Side-chain edits in a minibinder designed against a DUF4364 family protein

A phenylalanine projecting from a helix stood at the centre of the site on the target, a DUF4364 family protein from Eubacteriales. Around it lay leucines and threonines, with charged residues nearby. All structures and effects on binding described here were computed rather than measured, and may be mistaken.

Target sequence: MNEAFTIYKLIILYTLNEIESPLTFGLISDYLTGHEYTNYFNVQNAFAELLDADLIRCSNTYNTAYYEITPAGRETLELFGNTLSREIRQEIDDYLQENNHEIVQRVTLISDYSKNINGEYTATCSLMEKNVPIFELKLSVPDEEDALRICNNWQASSDDLYAAAVKNLLRPTEETE

Starting binder sequence: NDEDEDEDEDEDEDEEEMFEELVELASKALERRGISIDPDKLRKAVELFYKFYGVDPGDDVEVLIEILAEHIIRARERR

This is the structural model for those sequences.
């Protein structure tokens, strides 16, 4: 049993639990290596073990892997999280607050709508990385209420829509019948 | 069947047998401390312990059980 390695895994779980959005490996790795807790190799191994145990899960956007805690991971943190001192938890909380702009700016979801010349509404939903759109949808709808509904649903639906677009538009052309 | 299939089943049985041993030992350790816990909650705690800490064939089971029991006690005191 490696007590230091257990602490790294708890830090990863705690960090992911405190932020209610998926996080990149780099944000957490920068904390652990920047505070001299460990090296990059050990952080990779800690993530690998947590993934293998289904305590965290990975999801991919177009060019970046994101991680989030699972229900089993939250139960694990509840049971074993007392091992993390209040001082360490506060240090993590301060780090997350200091890097809030970086967290927000890694992937930005934008939606808006405008009235077009036909008297209808164009809703534009964008997935932005560093101010560059990597996926964008434009939908023309007859009513403002429908445009608002599209914009309000964008944040919850964007990952699924992007994945579906990639799956269907990058598939091999050998599927012709 | 082939040697690999039999080895996989034997390895799975060994891991399941070790898990059941941990559950039984944890139950006895908690009873010695006068602590009654719902059997389903105990099995879940043992499962999470196994997943998070890992249990290798060379590990001292009594040490692992004392660690687990201490965590269960601390978690109940926070509630």
């Amino acid at each position: 049993m490696n007590e230091a390695f257990t602490i790294y895994k708890l830090i990863i779980l705690y960090t992911l639990n405190e932020i209610e959005s998926p996080l990149t490996f780099g944000l957490i790795s920068d904390y652990l290596t920047g505070h001299e807790y460990t090296n990059y190799f050990n952080v990779q191994n800690a993530f690998a073990e947590l993934l293998d145990a289904d305590l965290i899960r990975c999801s991919n956007t177009y060019n970046t892997a994101y991680y989030e805690i699972t229900p089993a991971g939250r139960e694990t943190l509840e049971l074993f999280g007392n091992t993390l001192s209040r001082e360490i938890r506060q240090e993590i909380d301060d780090y997350l607050q200091e890097n809030n702009h970086e967290i927000v700016q890694r992937v930005t979801l934008i939606s808006d709508y405008s009235k077009n010349i036909n008297g209808e509404y164009t809703a534009t939903c964008s997935l932005m990385e560093k101010n560059v759109p990597i996926f964008e949808l434009k939908l023309s709808v007859p009513d403002e209420e429908d445009a608002l509904r599209i914009c309000n649903n964008w944040q919850a639906s964007s990952d699924d829509l992007y994945a579906a677009a990639v799956k269907n538009l990058l598939r091999p052309t050998e599927e012709t019948e | 069947n082939d040697e690999d299939e039999d080895e996989d089943e034997d390895e799975d049985e060994d891991e399941e047998e070790m898990f059941e041993e941990l559950v039984e030992l944890a139950s006895k350790a908690l009873e010695r401390r006068g602590i009654s816990i719902d059997p389903d909650k105990l099995r879940k705690a043992v499962e999470l312990f196994y997943k998070f800490y890992g249990v290798d064939p060379g590990d001292d089971v009594e040490v692992l059980i004392e660690i687990l029991a201490e965590h269960i006690i601390r978690a109940r005191e926070r509630r």

The 79-residue binder surrounded that ring, target Phe80, with Phe49, Phe52 and Tyr53 from its second helix and Leu68 and His71 from its third. Each candidate was made by editing the best binder so far, the incumbent, and was compared with it.

(1) Leu68 to Gln was predicted to diminish binding. The leucine had rested against target Phe80, and a polar amide is probably a poorer partner for that ring. The candidate could not be placed reliably on the target, and the edit was dropped.

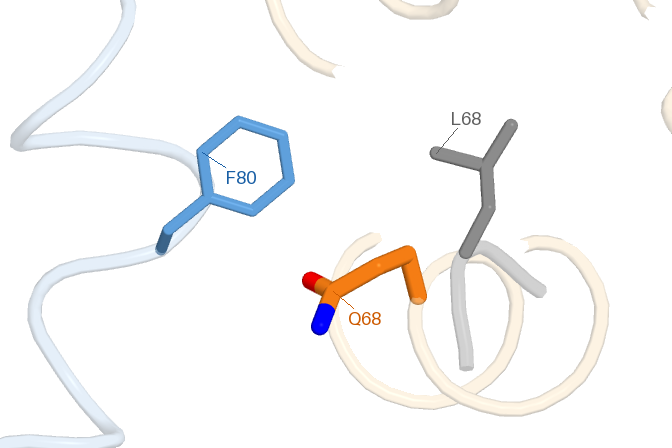
Leu68 to Gln beside target Phe80, with the old side chain gray, the new one orange and the target blue. These views use one predicted model apiece and draw its polar contacts as dashes; only those that persist from model to model count as bonds in the text.

(2) With Phe52 to Tyr, the design was predicted to bind worse. Phe52 had occupied a largely nonpolar pocket formed by target Thr6, Lys9, Leu10, Leu13, Leu50, Leu55, Thr76 and Phe80, with a backbone hydrogen bond to Lys9. No dependable complex emerged, but the added hydroxyl may have lacked room or a polar partner.

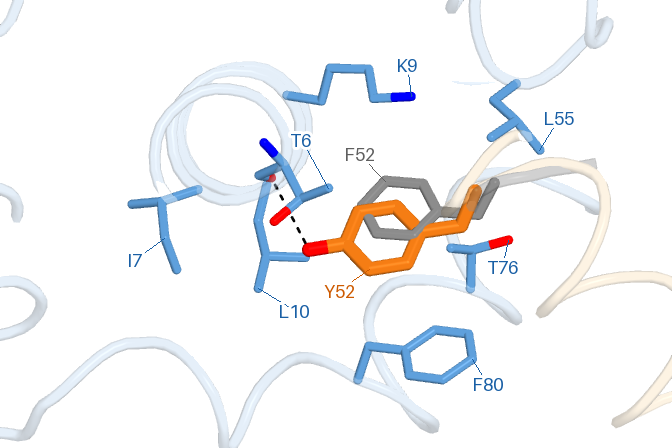
Phe52 to Tyr among target Thr6, Lys9, Leu10, Leu55 and Phe80.

(3) His71 to Trp and Arg74 to Leu, both in helix 3, left predicted binding about the same. The tryptophan kept target Phe80 and added Thr6 and Thr83, while Leu74 met Thr83 where the arginine had grazed Asn82. Binder Phe52 and Tyr53 lost touch with target Phe80, perhaps cancelling the gains. Neither edit was kept.

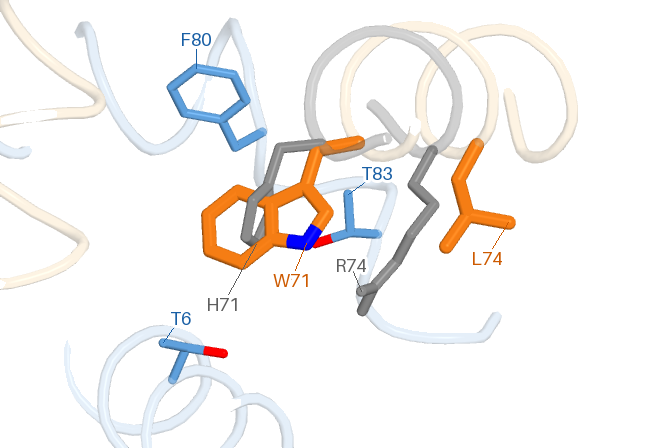
His71 to Trp and Arg74 to Leu, overlaid on the new pose with target Thr6, Phe80 and Thr83.

(4) Phe52 to Tyr together with Ala75 to Gly was predicted to diminish binding greatly, and gave no trustworthy complex. Ala75, in helix 3, had touched target Leu79. The drop exceeded that for tyrosine alone, plausibly because glycine removes the contacting methyl group and loosens helices.

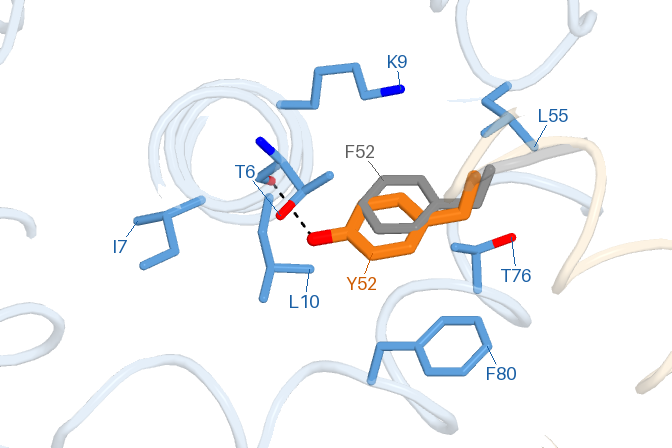
Phe52 to Tyr near target Thr6, Ile7, Leu10, Thr76 and Phe80.

(5) His71 to Asn made little difference to predicted binding and was not retained. The smaller side chain still met target Phe80, and both it and binder Leu48 reached target Leu79, while binder Phe52 lost its contact with Phe80. Position 71 apparently did not need a ring.

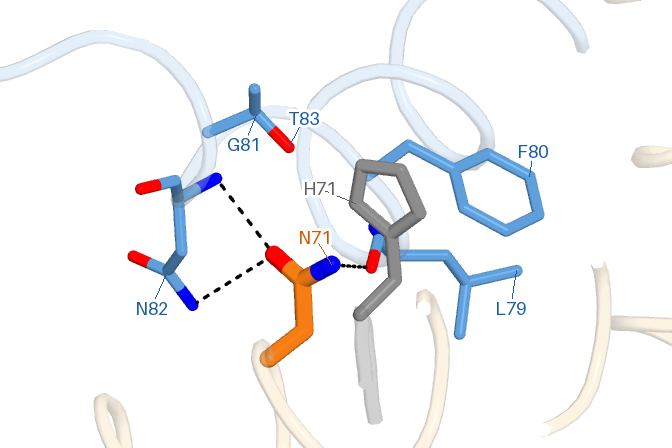
His71 to Asn, overlaid on the new pose with target Leu79 through Thr83.

(6) After Ala75 to His and Arg79 to Asn, predicted binding was essentially unchanged. The histidine extended from target Leu79 to Glu78, whereas the binder's terminal residue 79 had no lasting contact in either form. The starting design remained the incumbent.

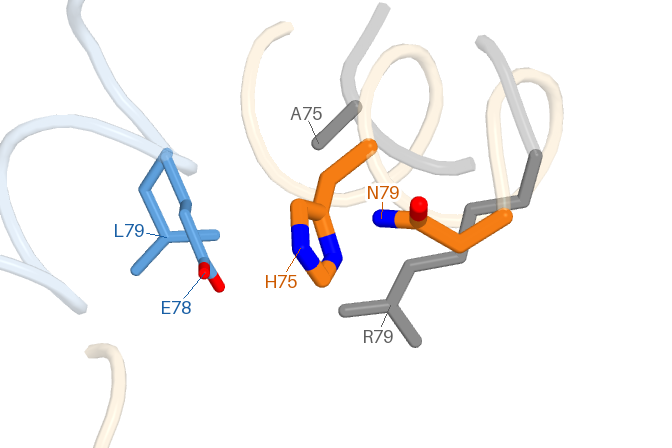
Ala75 to His and Arg79 to Asn, with target Glu78 and Leu79.

(7) Phe52 to Glu was predicted to diminish binding sharply. The candidate's placement was uncertain, but keeping the old arrangement would have buried a carboxylate among the target leucines that had enclosed the ring, probably at a high cost in lost hydration.

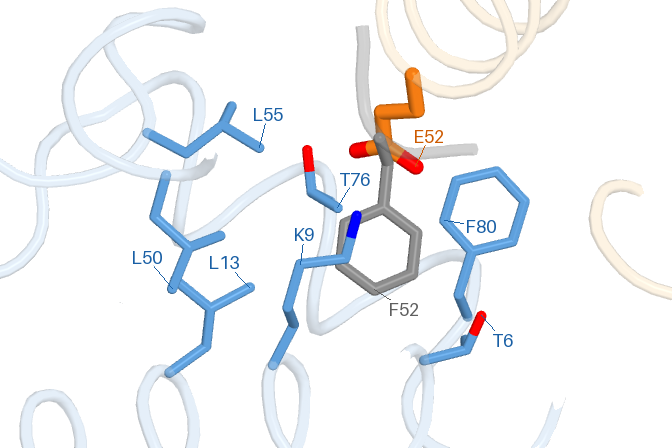
Phe52 to Glu, overlaid on the earlier pose with target Leu13, Leu50, Leu55 and Phe80.

(8) A candidate combining Phe52 to Trp, Ala75 to Val and Arg78 to Lys was predicted to bind far worse, with no credible pose. Tryptophan may have been too bulky for the pocket. However, the other edits also altered helix 3, where Ala75 had met target Leu79 and Arg78 had brushed Glu78 and Asn82.

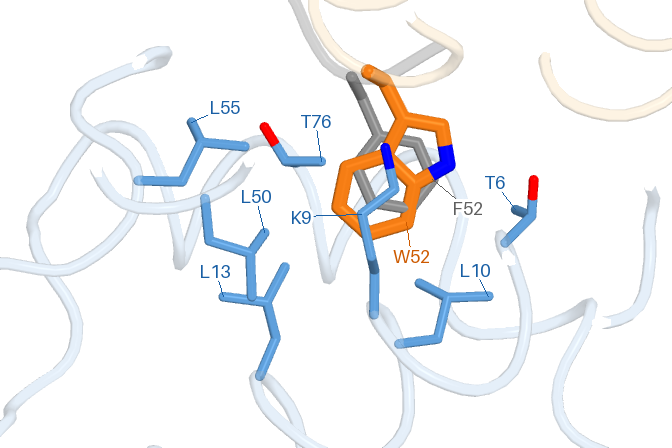
Phe52 to Trp among target Leu10, Leu13, Leu50, Leu55 and Thr76.

(9) Lys51 to Arg, Phe52 to Leu and His71 to Asn were together predicted to boost binding, and all were carried forward. In helix 2, Lys51 had simply leaned on target Ala53. Arginine added a hydrogen bond to that residue's backbone, a salt bridge with Asp54 and contact with Leu55. Leu52 kept much of the pocket and the backbone bond to target Lys9, though it no longer reached Leu13, Leu50 or Leu55. Asn71 stayed on target Phe80 and hydrogen-bonded to Thr83, while binder Tyr53 left Phe80. Since Asn71 alone had been neutral, the gain probably required at least one helix 2 edit.

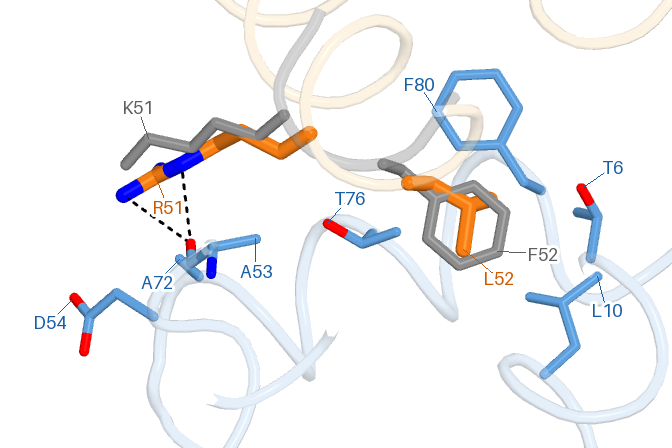
Phe52 to Leu and Lys51 to Arg, with target Leu10, Ala53, Asp54 and Phe80.

(10) With Phe49 to Trp, Leu52 to Lys and Asn71 to Tyr, the candidate was predicted to bind much worse than the new incumbent. All the replaced residues had touched target Phe80, and no reliable arrangement survived. A charge in the pocket was a likely cause, although the larger rings may have contributed.

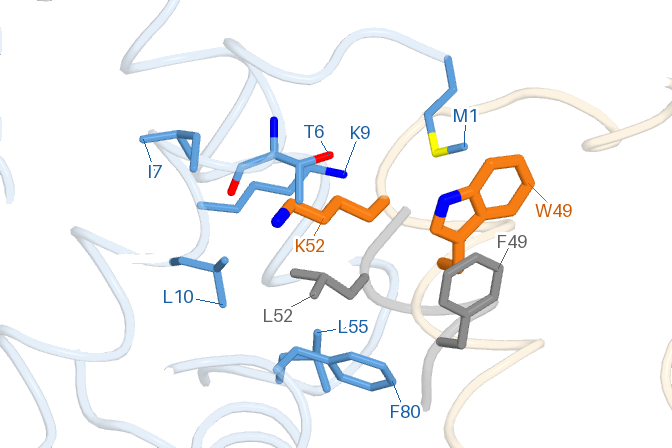
Leu52 to Lys and Phe49 to Trp, overlaid on the earlier pose with target Thr6, Lys9, Leu10 and Phe80.

(11) Leu48 to Val, Leu52 to Arg and Asp59 to Ser were predicted to diminish binding severely. Leu48, in helix 2, had lain against target Glu75, and the loop residue Asp59 had skimmed Met1. The new contacts could not be established, but the result again suggested that the pocket around binder position 52 disfavored charge.

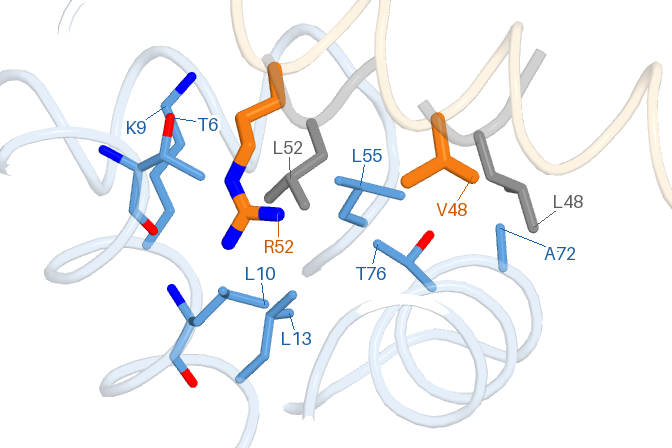
Leu52 to Arg and Leu48 to Val, overlaid on the earlier pose with target Lys9, Leu10, Leu55 and Thr76.

(12) Arg74 to Ile was predicted to boost binding and joined the incumbent. Isoleucine stayed against target Asn82 but gave up the arginine's hydrogen bond to its backbone. Binder Ala45 and Ile67 gained contacts with target Leu79 and Phe80, respectively, while the salt bridges from binder Lys44 to target Glu75 and from Arg51 to Asp54 disappeared. Better nonpolar packing may have outweighed these losses.

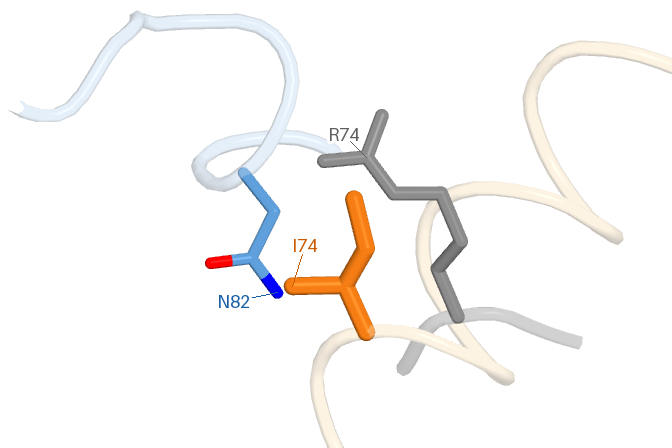
Arg74 to Ile beside target Asn82.

(13) Phe49 to Gln with Ala75 to His gave a candidate predicted to bind far worse. Gln49 still touched target Phe80, and His75 met Leu79 where the alanine had only grazed Asn82. Binder Arg51 regained its salt bridge, but Ala45 lost target Leu79. Removing the ring against Phe80 seemed the likelier cause, since His75 had been tolerated in candidate 6.

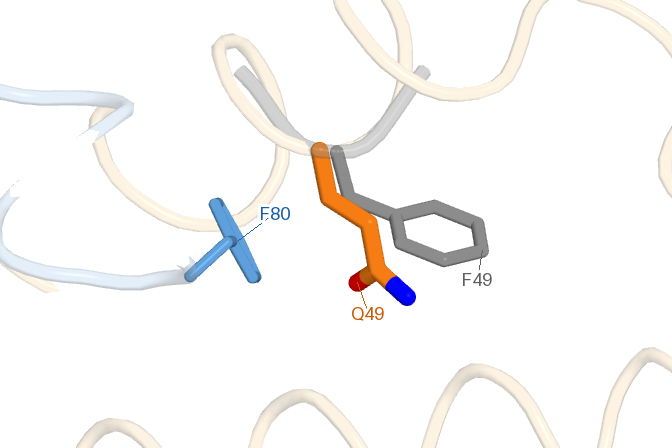
Phe49 to Gln beside target Phe80.

(14) Reverting Arg51 to Lys was predicted to diminish binding. Lysine lay against target Ala53 and Leu55 but lacked the hydrogen bond to the Ala53 backbone. This suggested that arginine's longer reach and guanidinium group mattered even without a salt bridge.

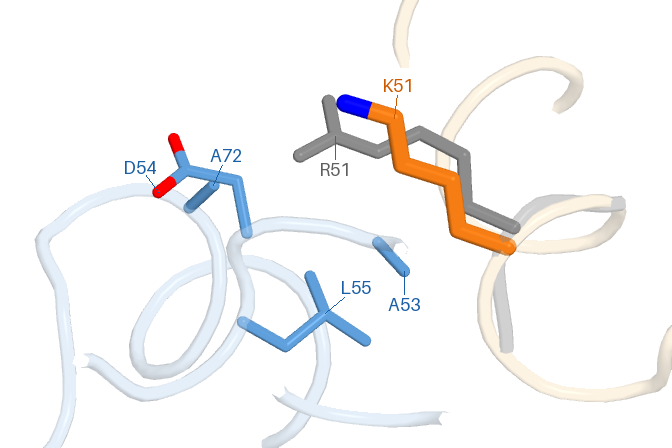
Arg51 to Lys near target Ala53, Asp54, Leu55 and Ala72.

(15) The candidate carrying Tyr53 to His was predicted to bind worse. Histidine kept the tyrosine's contact with target Thr6, hydrogen-bonded to it and reached Met1, so the local contacts did not explain the decline. Losses elsewhere, of binder Ile67 against target Phe80 and Asn71 against Leu79, may have mattered more.

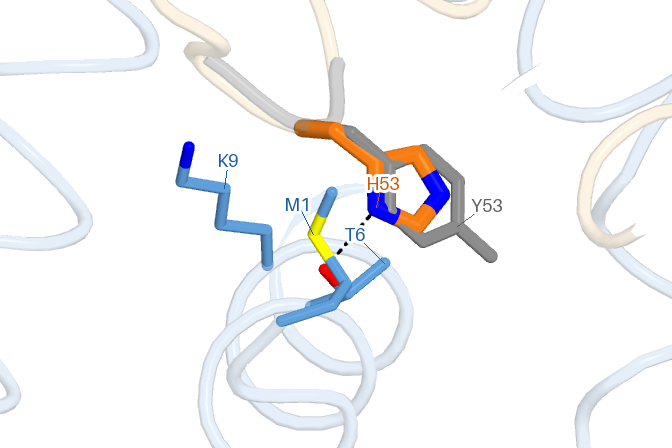
Tyr53 to His near target Met1, Thr6 and Lys9.

(16) Arg51 to Lys paired with Tyr53 to Phe was predicted to diminish binding. Phenylalanine met target Thr6 as tyrosine had, while lysine again forfeited the bond to the Ala53 backbone. The lysine edit could account for the result, leaving the value of the tyrosine hydroxyl unresolved.

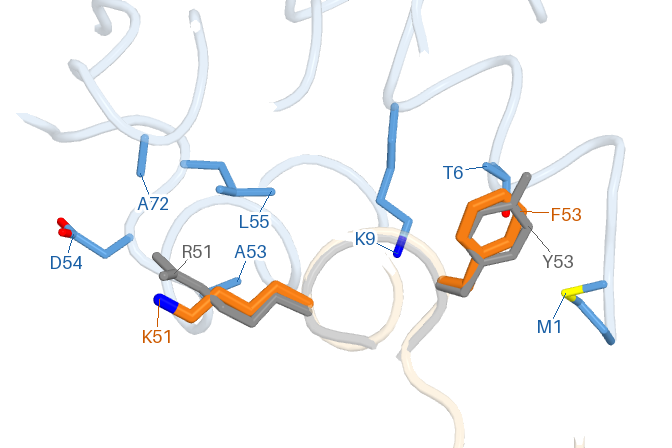
Arg51 to Lys and Tyr53 to Phe, with target Thr6, Ala53, Asp54 and Leu55.

(17) With Ala29 to Gly and Val63 to Ala, the design was predicted to bind better, and both edits were kept. Position 29, in helix 1, made no persistent target contact before or after. In helix 3, Ala63 touched target Met1, which valine had not steadily done. The smaller side chain may have allowed a closer approach, but neither edit was tested alone.

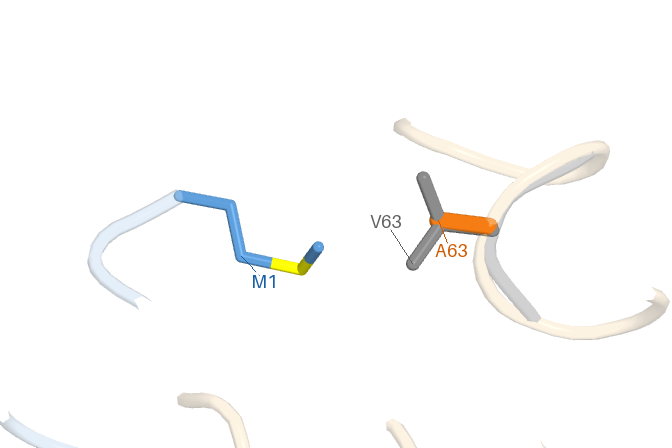
Val63 to Ala beside target Met1.

(18) Phe49 to Asn, Arg51 to Lys and Arg78 to Gln were predicted to diminish binding greatly. Asn49 offered target Phe80 an amide in place of a ring, and Lys51 lost the bond to Ala53. Gln78 removed a positive charge near target Arg89, but also a hydrogen bond to Asn82. The harm may have been cumulative.

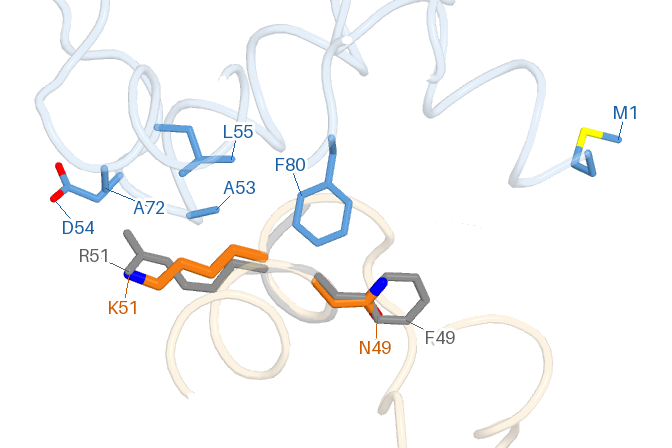
Arg51 to Lys and Phe49 to Asn, with target Ala53, Leu55 and Phe80.

Candidate 17 was the best design overall and was predicted to bind far better than the start. It carried Ala29 to Gly, Lys51 to Arg, Phe52 to Leu, Val63 to Ala, His71 to Asn and Arg74 to Ile.

Final binder sequence: NDEDEDEDEDEDEDEEEMFEELVELASKGLERRGISIDPDKLRKAVELFYRLYGVDPGDDVEALIEILAENIIIARERR

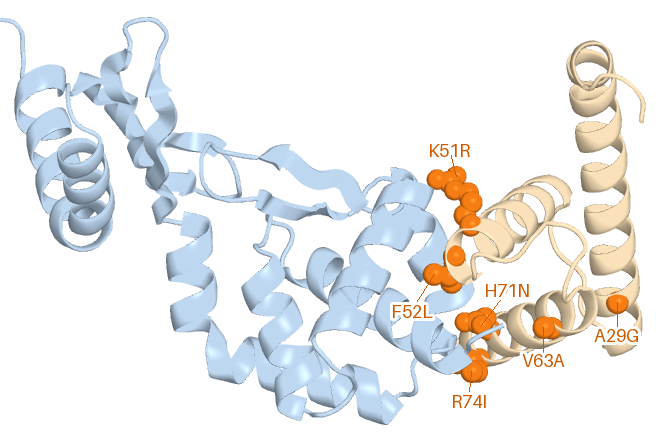
The final complex, with the target pale blue, the binder pale orange and side chains that differ from the start as orange spheres.

The predictions favored a nonpolar core, with binder Leu52 in the pocket beside target Leu10 and Thr76, and binder Phe49, Ile67 and Leu68 around target Phe80. At the rim, they favored Arg51 hydrogen-bonded to the backbone of target Ala53, tyrosine over histidine at position 53, and isoleucine over arginine at 74. Asn71, bonded to target Thr83, and a small Ala63 near target Met1 fitted this arrangement, although neither showed a benefit in isolation. The substitutions to avoid were a charge or anything larger than phenylalanine at binder position 52, polar amides at 68 and probably 49, and possibly glycine at 75. Added contacts at the edge did not by themselves ensure better predicted binding.